# Tuning a minibinder against a GNAT acetyltransferase

The starting design is a 64-residue minibinder modelled against a GNAT family N-acetyltransferase from Actinomycetes.

Target: MEHTVPLILTTRRLDITRFDSGDLDDRLAYQSREDVARYLYREPLSREACAAGIERAVATTTLEAEGDTLIFAIRVRGERRVVGEVVLTLSDRRASQLEIGWVFNPEDAGRGYATEAARAIAELAFSEYGAHRLFARLDTENERSVLLCRRLGFRREAHLVENDRRLSGAWGSEFVYAALEEDLIRDDAPWR

Starting design: MSDYAVINDAPLPMDSDGKLFDLDNPEERYDPEEIRIDGKLHLLLTNVKTGETKLVPARPRFRY

In silico complex, binder last:
Amino acid sequence: MEHTVPLILTTRRLDITRFDSGDLDDRLAYQSREDVARYLYREPLSREACAAGIERAVATTTLEAEGDTLIFAIRVRGERRVVGEVVLTLSDRRASQLEIGWVFNPEDAGRGYATEAARAIAELAFSEYGAHRLFARLDTENERSVLLCRRLGFRREAHLVENDRRLSGAWGSEFVYAALEEDLIRDDAPWR
Amino acid sequence: MSDYAVINDAPLPMDSDGKLFDLDNPEERYDPEEIRIDGKLHLLLTNVKTGETKLVPARPRFRY
């Protein structure tokens, strides 16, 4: 326990912590996948990039300056294995806006983990990190993330047509989803 | 680290090793370093081949 990652919170099925160096193989397992990176506008990550990212995630503990980013490791309750990550970024300090994002291992998909984790971190963003507004930016074809935003109670507030180029060179479009604290859906009933 | 910086109004995607590149000139790779100037985040971009540097405002753009 002496150098283990502190528990940040638990949910019904998940333990949420920071990353540590022992998580590298688990993180690489999903971040190196092409299908995971498809809508992230970057290449799948190498082992070295995953390791460097963990070092940065360990070093950053606060959201005080714009651009500060916290990365949360999502584990099945009672297990060390990481099934995904949720990310909070301080986007606008004056307006108390945070951006939320997520990346999950497709091998663990279909079990409701991403929704459960993202809801917990969205609640934390409002209760502990001073968010007034929380938003997510998604490629319009990222159907899983669109559905996740809807399950959380986020509103689609923008559709940016052909605003960026995917790695293929083709034009991609973006949705902006956002919520205030009162918009969050907090019951744990199964979503349809 | 921020997802990418903008050079000449074109976003710079990130490769598998965390280097930034230009889709229109993909052989040019940059090592980014985050630098704060007066509390505002910037990226110091170092061209991998030439060592030339360029300081640009950071504009993080995450997609999830």

The binder's M14 and S16 form backbone hydrogen bonds along the target's E43–S46 loop, while its D24 and R36 form salt bridges with target R165 and D68. Its tail ends in Y64, which nestles against target L40 and G101–V103. Every structure and outcome here is computed, and none is measured at the bench.

Each trial swaps binder residues in the best design so far, and only improvements are carried forward.

## The second strand and the tail

Trial 1 makes P13N and R61Q, where the proline rests on target L167 and the arginine on target R137. With these swaps, binding is expected to stay about level with the starting design. The variant's placement is uncertain, so its contacts offer no explanation.

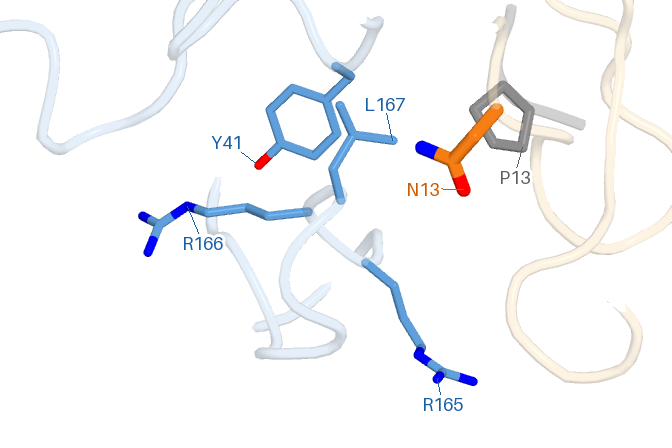
P13N near target Y41 and R165–L167, with the old side chain gray, the new one orange and target residues blue. The close-ups each come from a single predicted structure, whose polar contacts are dashed; the text counts only contacts that most of the models share.

Trial 2 combines S16V, R36W and R63Y. S16 hydrogen-bonds to target E43 and S46, R36 pairs with target D68, and R63 with target D164 and E174. The binder is predicted to grip more loosely. No reliable pose emerges, though removing both arginines' charges is a plausible cost.

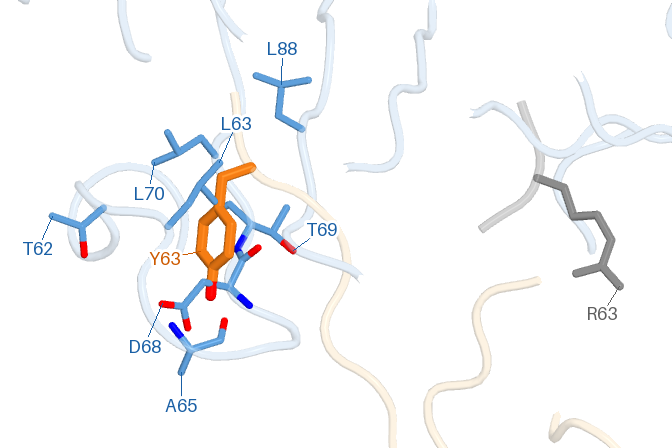
R63Y, with the variant overlaid on the earlier pose, near target T62, L63, D68 and T69.

Trial 3 makes D3F, S16D and P60F. D3 has no lasting contact, S16 holds the target's loop, and P60 grazes target R137. The modelled target is engaged less well. The binder cannot be placed with confidence, and no single swap can be blamed.

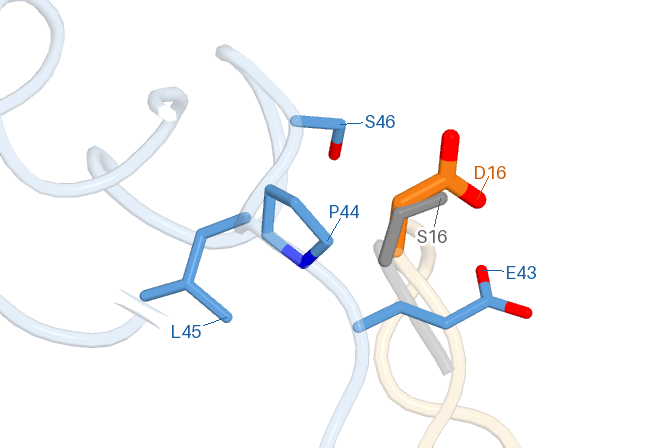
S16D beside target E43, P44, L45 and S46.

## Around the target's E43 and L167

Trial 4 makes D15Q at a residue lying against target E43. The predicted association is essentially unchanged. Glutamine leans on E43 too, suggesting that this position needs no charge. The binder's N-terminus gains contacts, while its D17 and F62 lose hydrogen bonds.

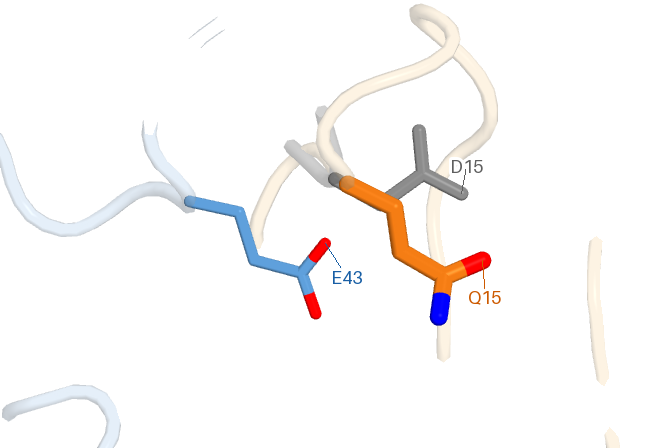
D15Q next to target E43.

Trial 5 pairs D15I with F21Y. D15 rests on target E43, and F21 brushes target E43 and L167. This variant likely ranks below the best design so far. With its pose unresolved, the cause is unclear.

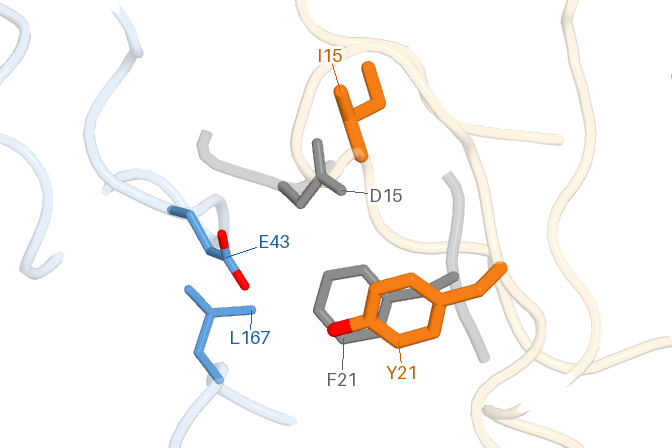
D15I and F21Y with target E43 and L167.

Trial 6 makes Y4W and L23A. Y4 has no consistent contact, whereas L23 lies against target R165 and L167. Binding is expected to decrease. There is no dependable pose, but alanine may be too short to cover that patch.

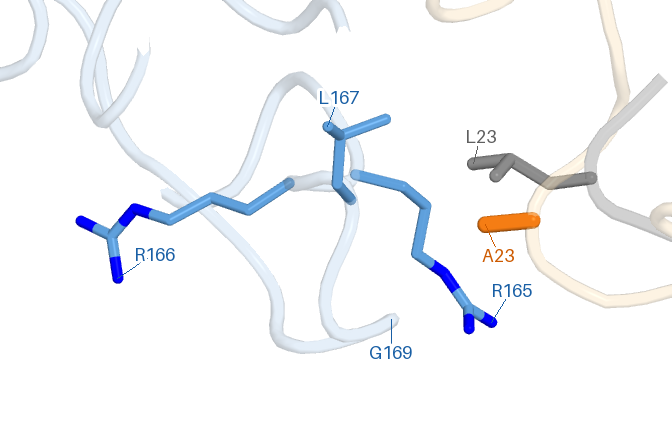
L23A near target R165, R166, L167 and G169.

## The tail and the target-facing strands

Trial 7 makes R63I, replacing an arginine that sits against target Y41 and pairs with target D164 and E174. The binder is predicted to grip about as tightly as before. Its position is doubtful, but the result suggests those salt bridges are not decisive in this design.

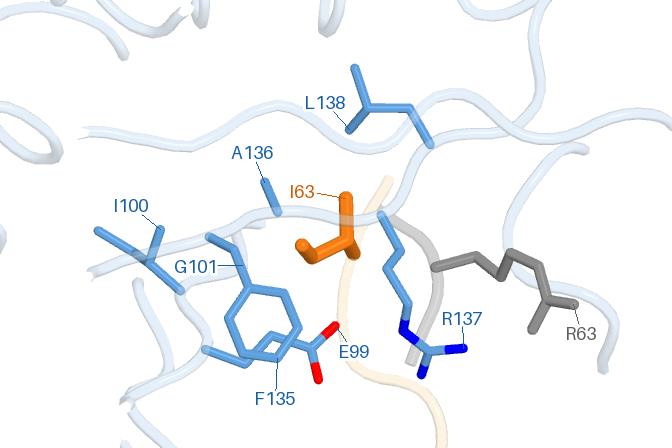
R63I, with the variant overlaid on the earlier pose, near target E99–G101 and F135–L138.

Trial 8 makes G18M, where glycine only skims target A49. The modelled target is engaged about equally well. No trustworthy pose shows what the added side chain does.

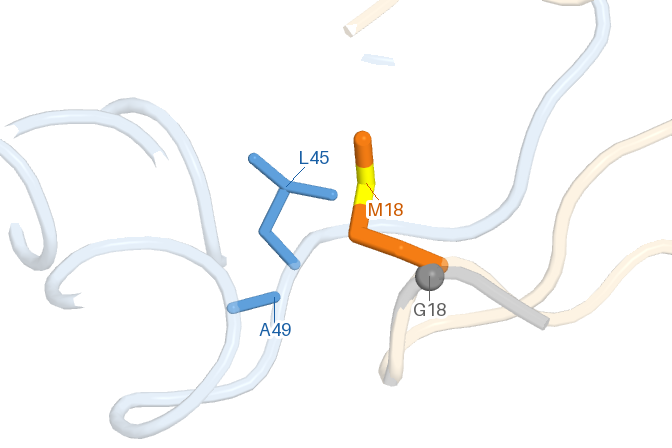
G18M near target L45 and A49.

Trial 9 makes M14L. The methionine lies on target R42, and its backbone bonds to target E43. The swap leaves the predicted association much the same. Leucine keeps the backbone bond but loses R42, which new contacts in the binder's tail may offset.

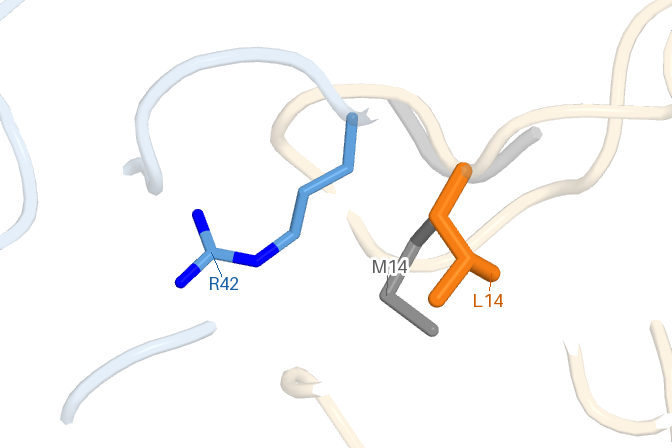
M14L beside target R42.

Trial 10 combines D17E, L23K and F62Q. D17 hydrogen-bonds to target S46, L23 covers target R165 and L167, and F62 rests on target T89 and E99. The variant likely ranks lower as a binder. Its pose is unsettled, though a lysine near R165 could be repelled.

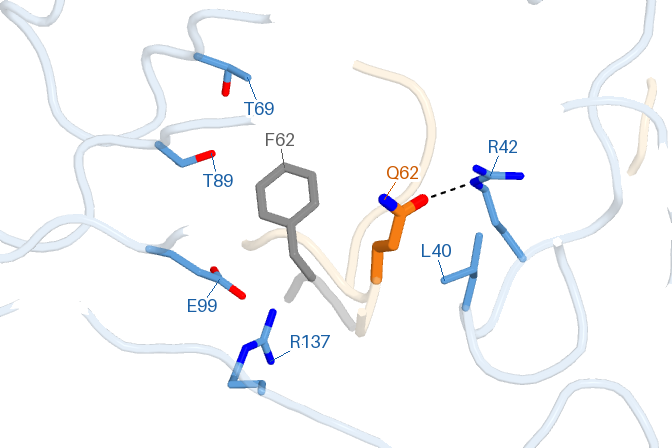
F62Q among target L40, R42, T69, T89, E99 and R137.

## The target's D164 and E66 regions

Trial 11 makes P13R and R36K. P13 touches target L167, while R36 pairs with target D68 and bonds to the backbone of target E66. Binding is expected to increase greatly, and this becomes the best design so far.

R13 keeps L167, reaches target Y41, forms a salt bridge with target D164 and bonds to the backbone of target R165. K36 only grazes target A65 and E66. Arginine's long stem and charged tip suit this partly hydrophobic, partly acidic patch, making P13R the likelier contributor, although neither swap is tested alone.

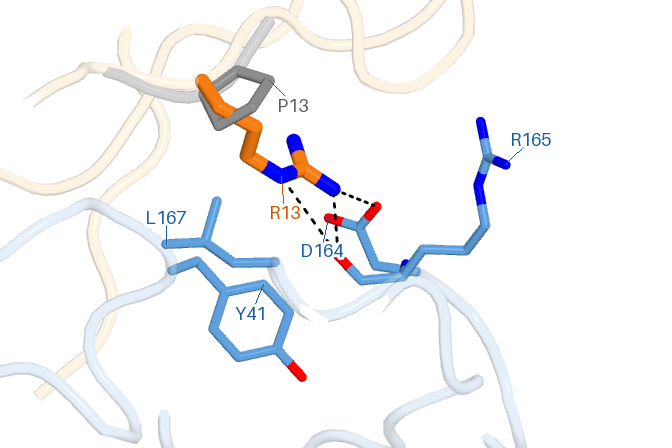
P13R with target Y41, D164, R165 and L167.

Trial 12 makes I7L, P60Y and F62R. I7 and P60 have no stable contacts here, and F62 rests on target T89 and E99. The binder is predicted to grip more tightly, so all three swaps are kept.

Y60 lies on target G67, R62 makes only glancing contacts, and L7 stays clear. The binder's G39 and L41 gain backbone hydrogen bonds to target E66, with its K40 alongside. That strand-like pairing may explain the gain, but the credit cannot be divided.

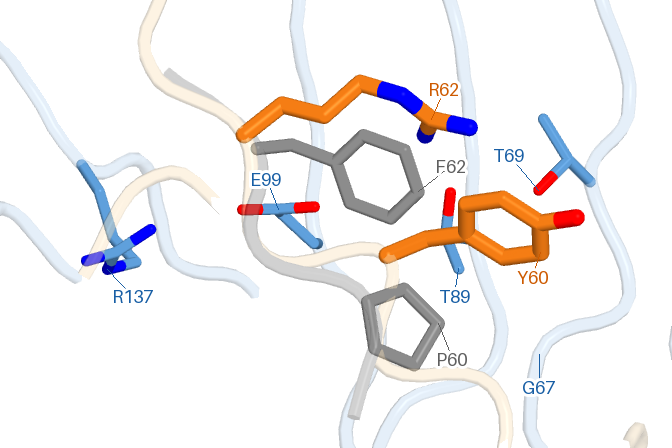
F62R and P60Y with target G67, T69, T89, E99 and R137.

## The chain ends and the E43 loop

Trial 13 makes R61L and Y64Q. R61 bonds through its backbone to target R137, despite their like charges. Y64 fits against target V87 and G101–V103 and bonds through its backbone to target R137, N142 and S145. The modelled target is engaged far less well. Both replacements make only faint contact. Losing the aromatic ring probably unseats the tail, though R61L may contribute.

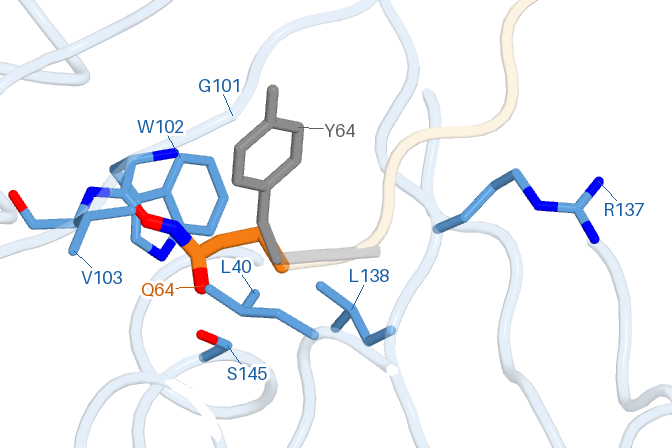
Y64Q among target L40, G101–V103, R137, L138 and S145.

Trial 14 revisits M14L, with methionine still on target R42 and backbone-bonded to target E43. This time the swap weakens the predicted association. Leucine keeps both contacts, but the binder's K36, G39 and K40 lose contacts with target A65 and E66. Since the same swap is neutral in trial 9, its cost may lie in disturbing this newer patch.

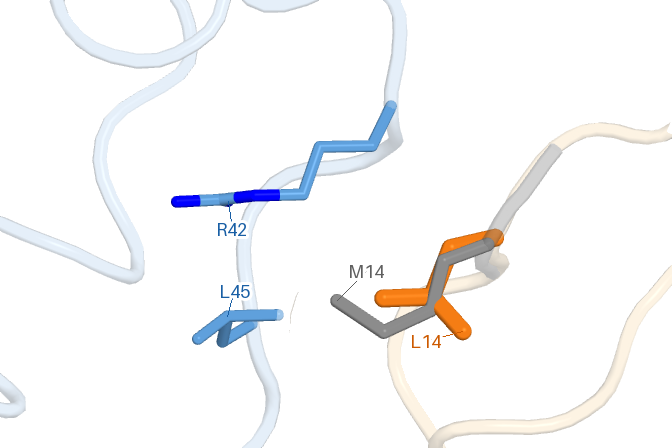
M14L with target R42 and L45.

Trial 15 makes D15S and S16D. D15 rests on target E43, and S16 hydrogen-bonds to target E43 and S46. The variant likely ranks far below the best design so far. D16 keeps the backbone bonds but puts a negative charge near E43, S15 makes little contact, and the binder's D17 loses target S46. Repulsion is a plausible cause, though S16D is never isolated.

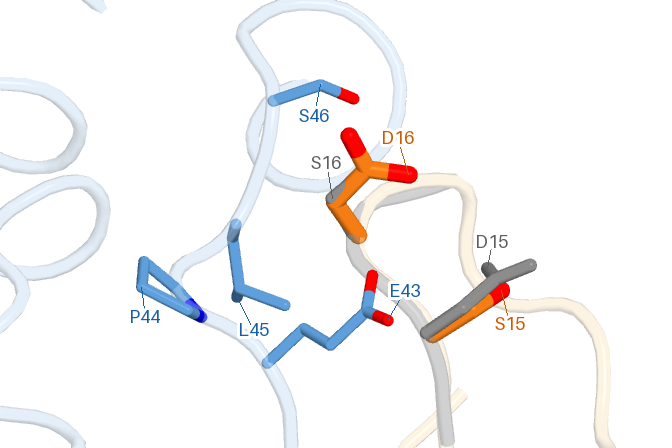
S16D and D15S along target E43–S46.

Trial 16 makes D3G at a residue with no persistent target contact. Binding is expected to increase, and the swap is carried forward. Glycine also stays off the target, but the binder's S2 gains a hydrogen bond to target D164, and its R63 bonds to target Y41 and S173. A more flexible, less acidic N-terminus may settle more easily beside D164.

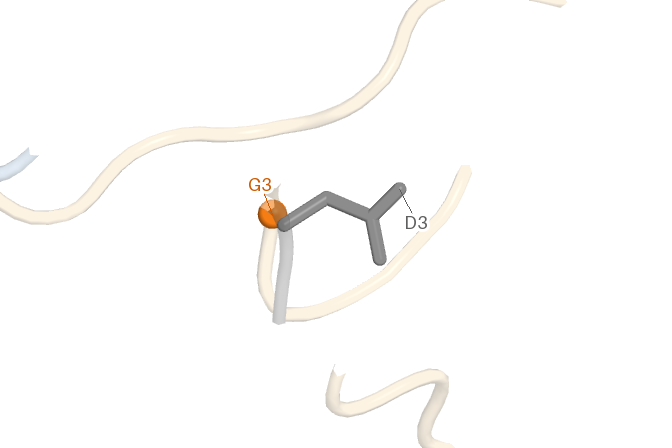
D3G, with no target residue close enough to draw.

Trial 17 makes M14K, again replacing the methionine on target R42. The binder is predicted to grip far more loosely. Lysine keeps the local contacts but brings its charge near target R56, a likely source of repulsion. The binder's M1 also loses target D164, and its K36 loses target D68.

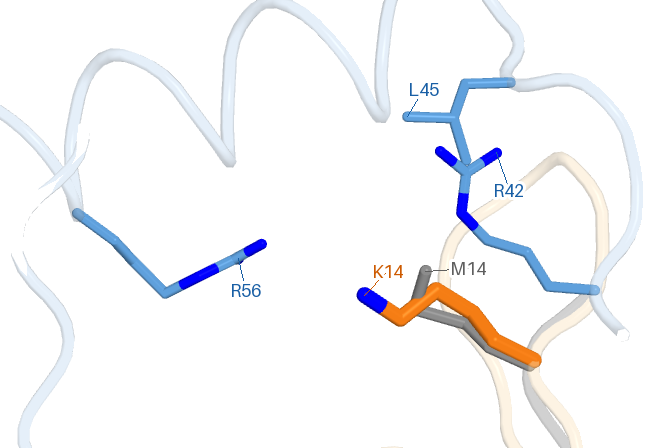
M14K with target R42, L45 and R56.

## What this target wants

The overall best, from trial 16, carries D3G, I7L, P13R, R36K, P60Y and F62R. It is predicted to bind far better than the starting design, with a confidently modelled interface.

Final design: MSGYAVLNDAPLRMDSDGKLFDLDNPEERYDPEEIKIDGKLHLLLTNVKTGETKLVPARYRRRY

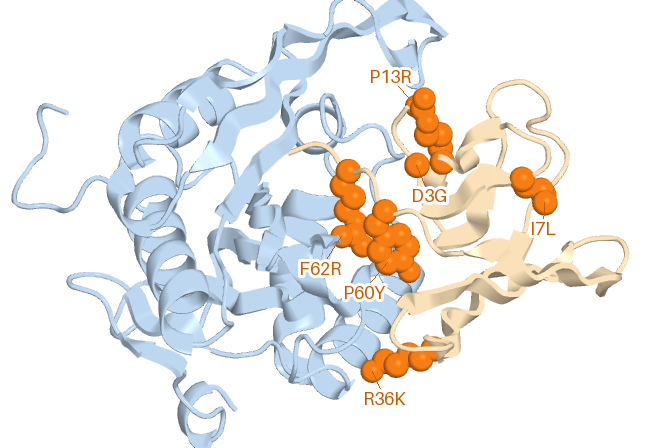
The final complex, with the target pale blue, the binder pale orange and the changed side chains as orange spheres.

The predictions favor a long, positive side chain at binder position 13, spanning target L167 and D164, and an uncharged one at 14, preferably methionine. Binder S16 holds the target's E43–S46 loop, while the backbone of binder G39 and L41 pairs with target E66. An aromatic Y64 appears to anchor the tail against target G101–V103, and a flexible G3 seems to help indirectly.

Position 15 tolerates glutamine in the starting design. R63 is richly connected in the final model, but its necessity is unproven.

The predictions argue against lysine at 14. With less certainty, because these swaps come in combinations, they also disfavor an acid at 16, a small or charged residue in place of L23, and loss of the ring at 64.